Side-chain substitutions in an antibody Fv modelled against a Variovorax IclR-ED protein

The starting design was an antibody Fv that straddled its target, an IclR-ED domain-containing protein from Variovorax guangxiensis (possibly a single domain of it). The heavy chain lay along the target's first helix, while the light chain reached across a strand and loop to a later helix. Nothing was tested in the lab, so every structure and outcome here is a computed prediction.

Target sequence: MRPLQQFIADLRFETEEALASRQPRGLITANIAVCCVPVAAANGETFVVYTVNGKRTTLGEAARQMKAAADAATNG

Starting design, the first parent sequence: VH: QVQLVESGGVVVQPGGSLRLSCAASGFTISSSDMHWVRQAPGKGLEWVSLISGYRNKIHYSDSVKGRFTISRDNSKNSLYLQMNSLRTEDTALYYCAKIPIDPDNPRDVEAWGQGTLVTVSS VL: QSVLTQPPSASGTPGQRVTISCSGSSAVMGSIDVNWYQHLPGTAPKLLIYSNNKRPSGVPDRFSGSKSGTSASLAISGLQSEDEADYYCAADYNVRGYVFGGGTKLTVL

Numbering is sequential along each chain, and residues without a heavy-chain or light-chain label belong to the target.

The first design combined light-chain D33L and Y93N. The aspartate had hydrogen-bonded to T58 and formed a salt bridge with R64, while the tyrosine only grazed E45. The variant was predicted to bind far less avidly than the parent sequence and was dropped. It could not be placed reliably on the target, perhaps because leucine can make neither polar interaction.

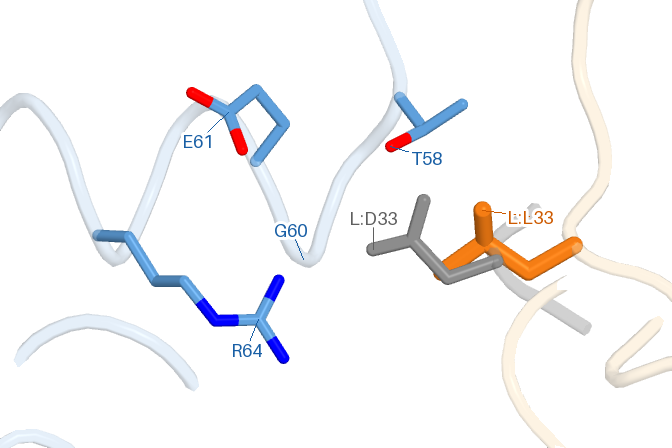
Light-chain D33L near T58, G60, E61 and R64, with the old side chain gray, the new one orange and the target's residues blue. The close-ups each come from a single predicted structure, whose polar contacts are dashed; some don't hold up in repeat predictions, and the text doesn't count them.

Heavy-chain K57Q came with light-chain G30L. The lysine had paired with E16, and the glycine had skimmed the R56–T58 loop. Predicted affinity came out ahead, and this design became the parent sequence. The glutamine hydrogen-bonded to the A9 backbone and lay against A9 and R12, while the leucine rested on R56. Closer packing at either site may have outweighed the lost salt bridge.

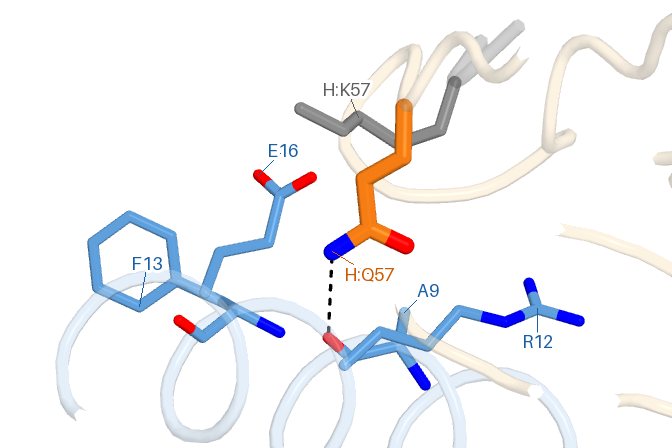
Heavy-chain K57Q near A9, R12, F13 and E16.

The next design changed those same residues, through heavy-chain Q57F and light-chain L30D, and added light-chain D92P at a salt bridge to R12. Modelled in complex, it seemed a far weaker binder and was discarded. The phenylalanine met R12 and F13 but could not hydrogen-bond to A9, the new aspartate paired with R56, and the proline made no lasting contact. Light-chain S31 also lost V48 and Y50, so the new ion pair probably could not offset the polar contacts given up.

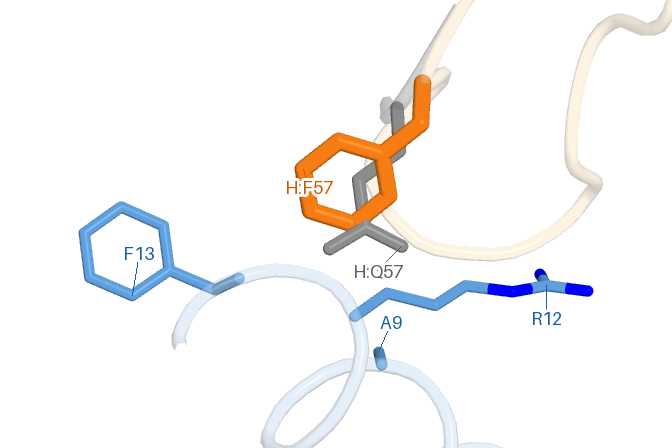
Heavy-chain Q57F near A9, R12 and F13.

Heavy-chain V109G, at a position with no regular target contact, accompanied light-chain L30N beside R56. Under these substitutions the predicted interface weakened, and the parent sequence stood. The asparagine still lay against R56 and the glycine stayed clear of the target, so the contacts did not explain the loss.

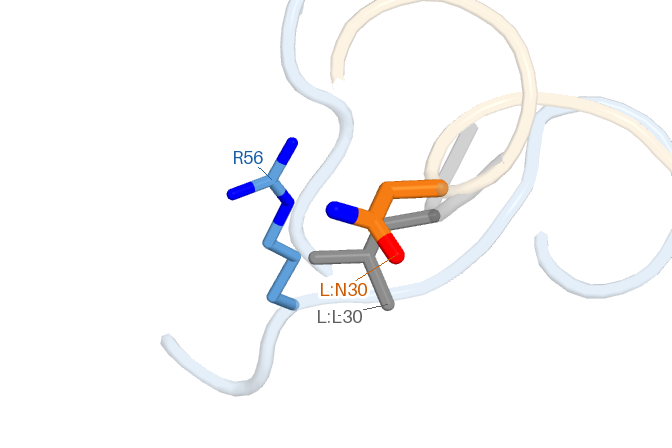
Light-chain L30N beside R56.

Heavy-chain Y54R replaced a ring resting on Q6 and A9. With it, light-chain S31M replaced a serine that hydrogen-bonded to the V48 backbone, nestled against Y50 and made a backbone hydrogen bond with L59. The pair made a far poorer predicted binder and was rejected. The arginine kept only A9, and the methionine traded the serine's contacts for F47, suggesting it was too long for the site.

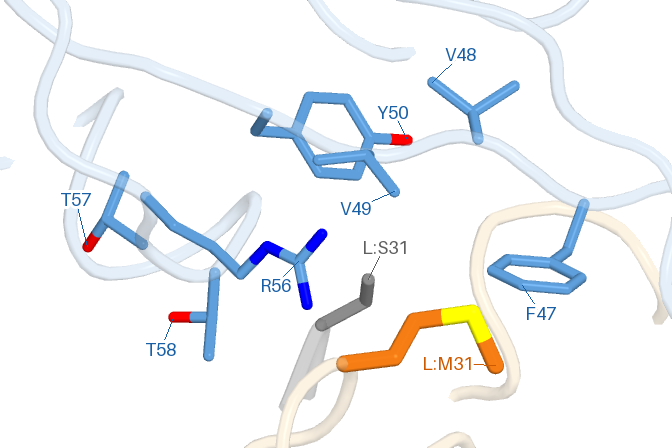
Light-chain S31M among F47, V48, Y50 and R56.

Heavy-chain H59N altered a residue that brushed E16, and light-chain D33R altered the partner of T58 and R64. The computed verdict was far poorer binding, and neither was kept. No dependable pose emerged; an arginine facing R64 would plausibly turn attraction into repulsion.

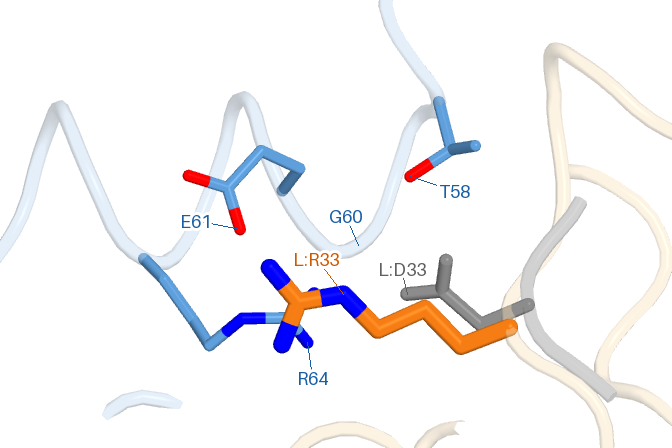
Light-chain D33R near T58, E61 and R64, with the variant laid onto the earlier design's pose.

Light-chain S26A and S31K replaced a serine at the fringe of R56 and the serine bonded to V48 and L59. This variant was expected to bind far less avidly and was set aside. The alanine made no regular contact, the lysine only skimmed its surroundings, and light-chain L30 lost R56. A long side chain may again have unseated the loop.

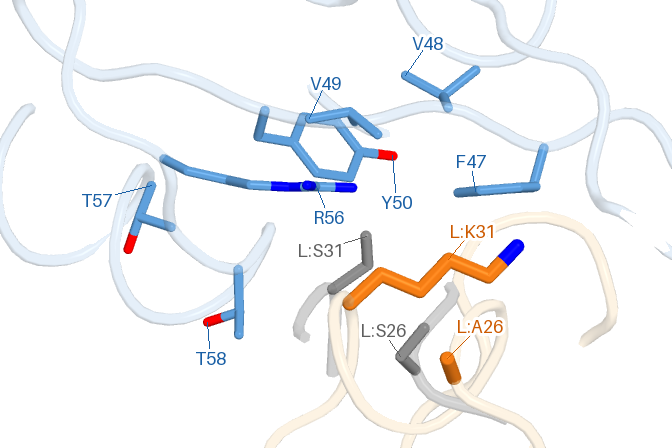
Light-chain S31K and S26A near F47, V48, Y50 and R56.

Heavy-chain Y54R and R55K changed the tyrosine on Q6 and A9 and the arginine that paired with D10 while lying across A9 and F13. Predicted affinity fell far behind, leaving the parent sequence in place. The new arginine touched only Q6, and the lysine kept the salt bridge without the packing. Charge alone appeared insufficient on this helix face.

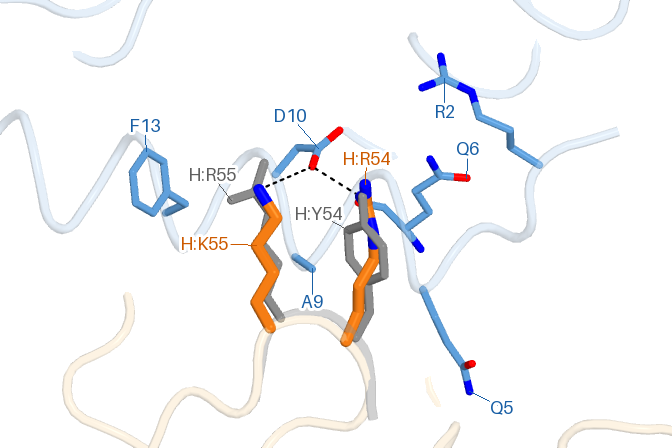
Heavy-chain Y54R and R55K near Q6, A9, D10 and F13.

Heavy-chain I101R replaced the isoleucine seated on L4, Q5 and I8, while light-chain L30W enlarged the residue on R56. The modelled variant seemed a weaker binder and was not retained. The tryptophan still met R56, but the arginine packed only against I8 and brought positive charge close to R12, a likely penalty.

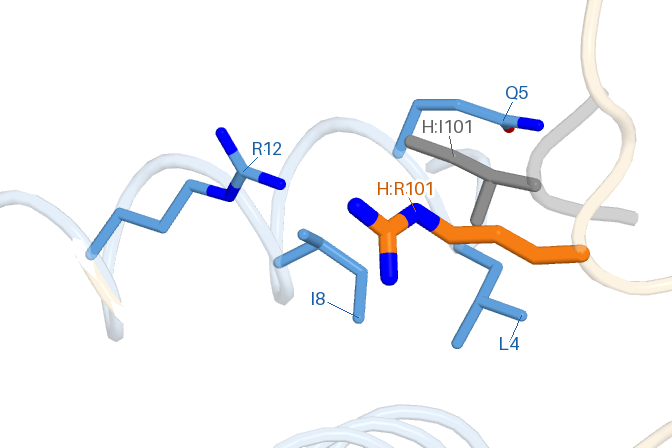
Heavy-chain I101R near L4, Q5, I8 and R12.

Heavy-chain D108T, then without a stable contact, was combined with light-chain D33Q and R96H. The light-chain aspartate had held T58 and R64, and the arginine had engaged E45 and the T46 backbone. The interface was predicted to become far weaker, so the parent sequence remained. No credible pose was found, as with the other replacements of light-chain D33. That pointed to a need for its negative charge, although it was never changed alone.

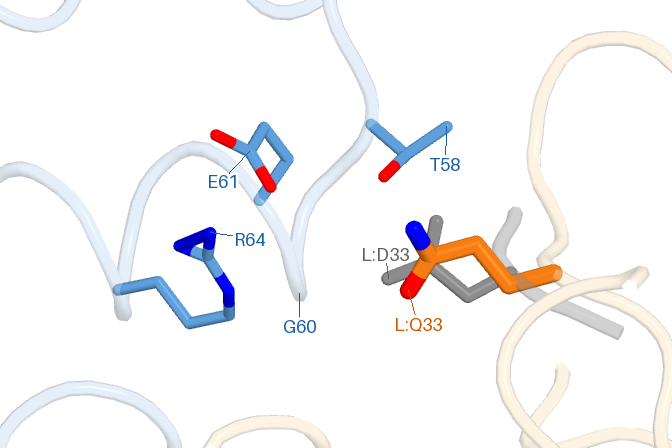
Light-chain D33Q near T58, G60, E61 and R64.

Heavy-chain Y54L came with light-chain A27Q and Y93H. The old residues had, respectively, covered Q6 and A9, touched F47, and hydrogen-bonded to E45. Together the substitutions made a better predicted binder, which became the parent sequence. The leucine preserved its predecessor's contacts and the histidine merely brushed T46. The glutamine kept F47 and added hydrogen bonds with R56, a possible source of the gain.

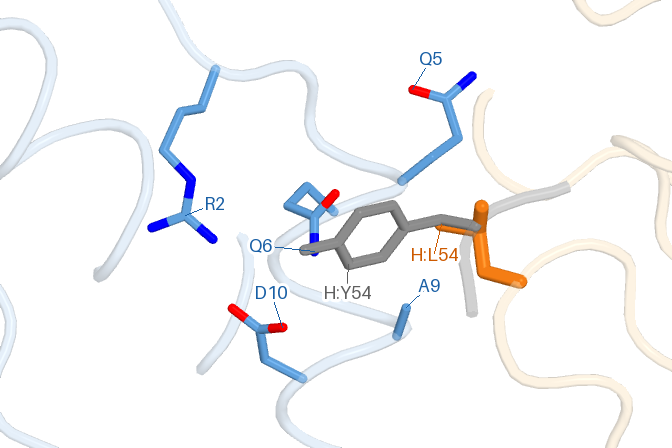
Heavy-chain Y54L near Q6, A9 and D10.

Heavy-chain L54Y restored tyrosine over Q6 and A9, and light-chain I32Y replaced a residue that scarcely reached T58. The computed result was improved binding, and this design took over as the parent sequence. The heavy-chain tyrosine touched only Q6, and light-chain Q27 lost its bonds to R56. However, the light-chain tyrosine lay against Y50 and L59 and hydrogen-bonded to Y50, plausibly filling underused space.

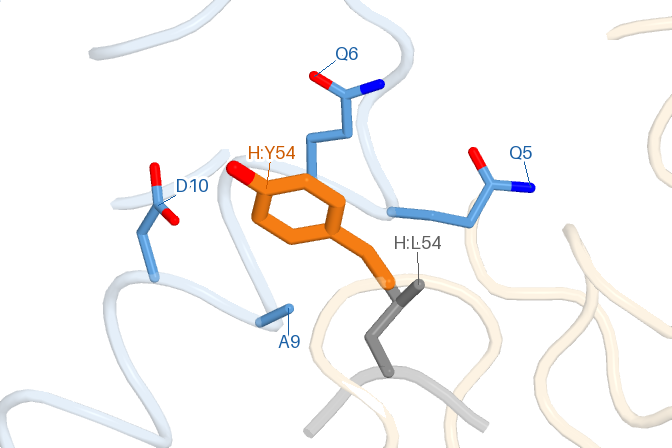
Heavy-chain L54Y near Q5, Q6, A9 and D10.

Heavy-chain R55K changed the arginine spanning A9, D10 and F13, and light-chain S31T added a methyl group to the serine bonded to V48. The variant was predicted to bind less avidly and was dropped. Lysine again kept only the D10 salt bridge. Threonine held Y50 and L59 but lost V48, and light-chain Y32 left Y50, suggesting little room even for a methyl.

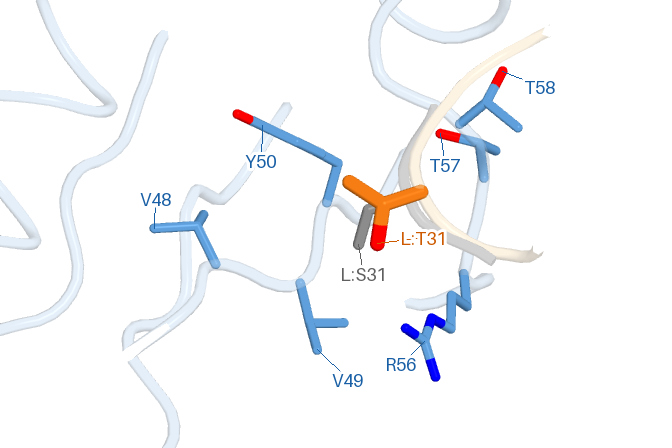
Light-chain S31T near V48, Y50, R56 and T58.

Heavy-chain S52N and I101Y joined light-chain Y32M. The serine had grazed R12, the isoleucine had covered L4, Q5 and I8, and the tyrosine had engaged Y50 and L59. Expected affinity came out behind, and the parent sequence held. The asparagine stayed marginal, the new tyrosine swapped Q5 for a hydrogen bond to R12, and heavy-chain Q57 shifted from A9 to F13. The methionine kept its packing but lacked the Y50 hydrogen bond, which may have contributed.

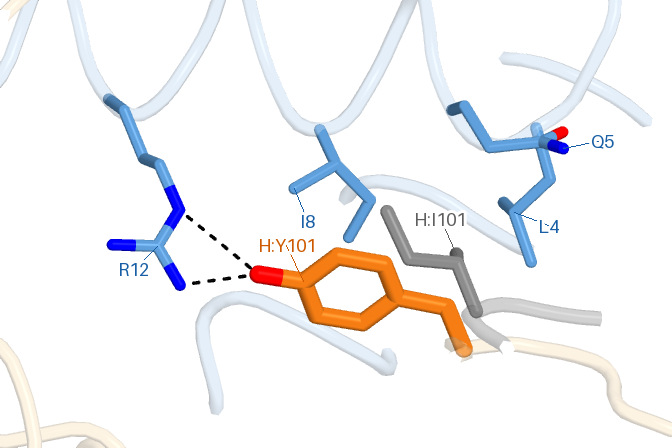
Heavy-chain I101Y near L4, Q5, I8 and R12.

Heavy-chain D33S and D108F replaced aspartates that by now paired with R12 and hydrogen-bonded to Q5, respectively. Light-chain D92N accompanied them, at a residue no longer in steady contact. In the model this seemed a far weaker binder, and it was discarded. Neither new heavy-chain residue held the target, and the asparagine's hydrogen bond to R12 was probably a poor substitute for a salt bridge.

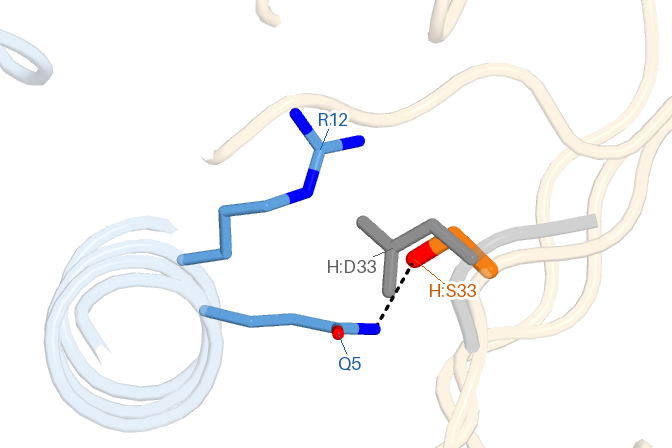
Heavy-chain D33S near Q5 and R12.

Heavy-chain D33Y and D108F changed the same partners of R12 and Q5, while light-chain Y32F removed the hydroxyl from the ring bonded to Y50. The predicted interface weakened, and the parent sequence stayed. The new tyrosine lay against Q5 and R12 and hydrogen-bonded to R12, perhaps partly compensating for the lost charge. The heavy-chain phenylalanine found no stable partner, and the light-chain one kept only the packing against Y50 and L59.

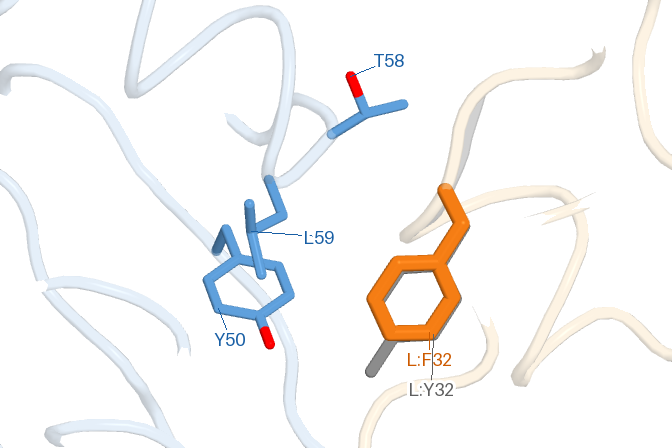
Light-chain Y32F near Y50, T58 and L59.

The best design overall carried heavy-chain K57Q and light-chain A27Q, G30L, I32Y and Y93H. Its interface was modelled with confidence, and it was predicted to bind far better than the starting design.

Final design: VH: QVQLVESGGVVVQPGGSLRLSCAASGFTISSSDMHWVRQAPGKGLEWVSLISGYRNQIHYSDSVKGRFTISRDNSKNSLYLQMNSLRTEDTALYYCAKIPIDPDNPRDVEAWGQGTLVTVSS VL: QSVLTQPPSASGTPGQRVTISCSGSSQVMLSYDVNWYQHLPGTAPKLLIYSNNKRPSGVPDRFSGSKSGTSASLAISGLQSEDEADYYCAADHNVRGYVFGGGTKLTVL

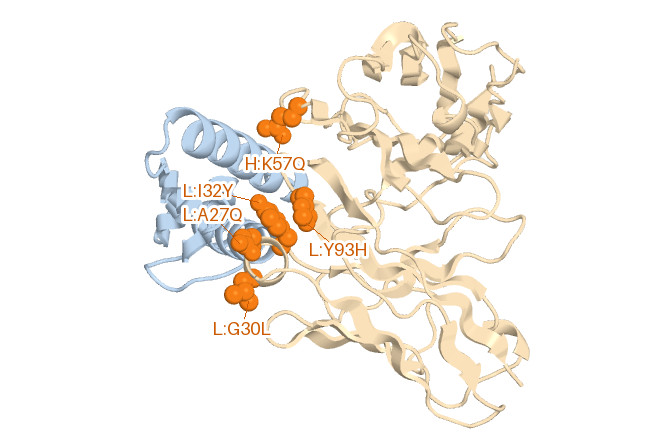
The whole final complex, with the target pale blue, the binder pale orange and side chains that differ from the start as orange spheres.

Because substitutions always came in groups, the preferences at single positions remain inferences. Along the first helix, the predictions favored an acid at heavy-chain 33 facing R12, an arginine at heavy-chain 55 that both pairs with D10 and packs, and glutamine at heavy-chain 57 by the A9 backbone. They also favored aliphatic heavy-chain I101 over L4 and I8, heavy-chain D108 by Q5, and tyrosine or leucine at heavy-chain 54.

Across the rest of the site, they favored light-chain D33 against T58 and R64, the small hydroxyl of light-chain S31 by the V48 backbone, light-chain Y32 on Y50 and L59, and light-chain L30 on R56. They disfavored removing the acids facing R12 and R64, putting arginine at heavy-chain 54 or 101, and enlarging light-chain 31.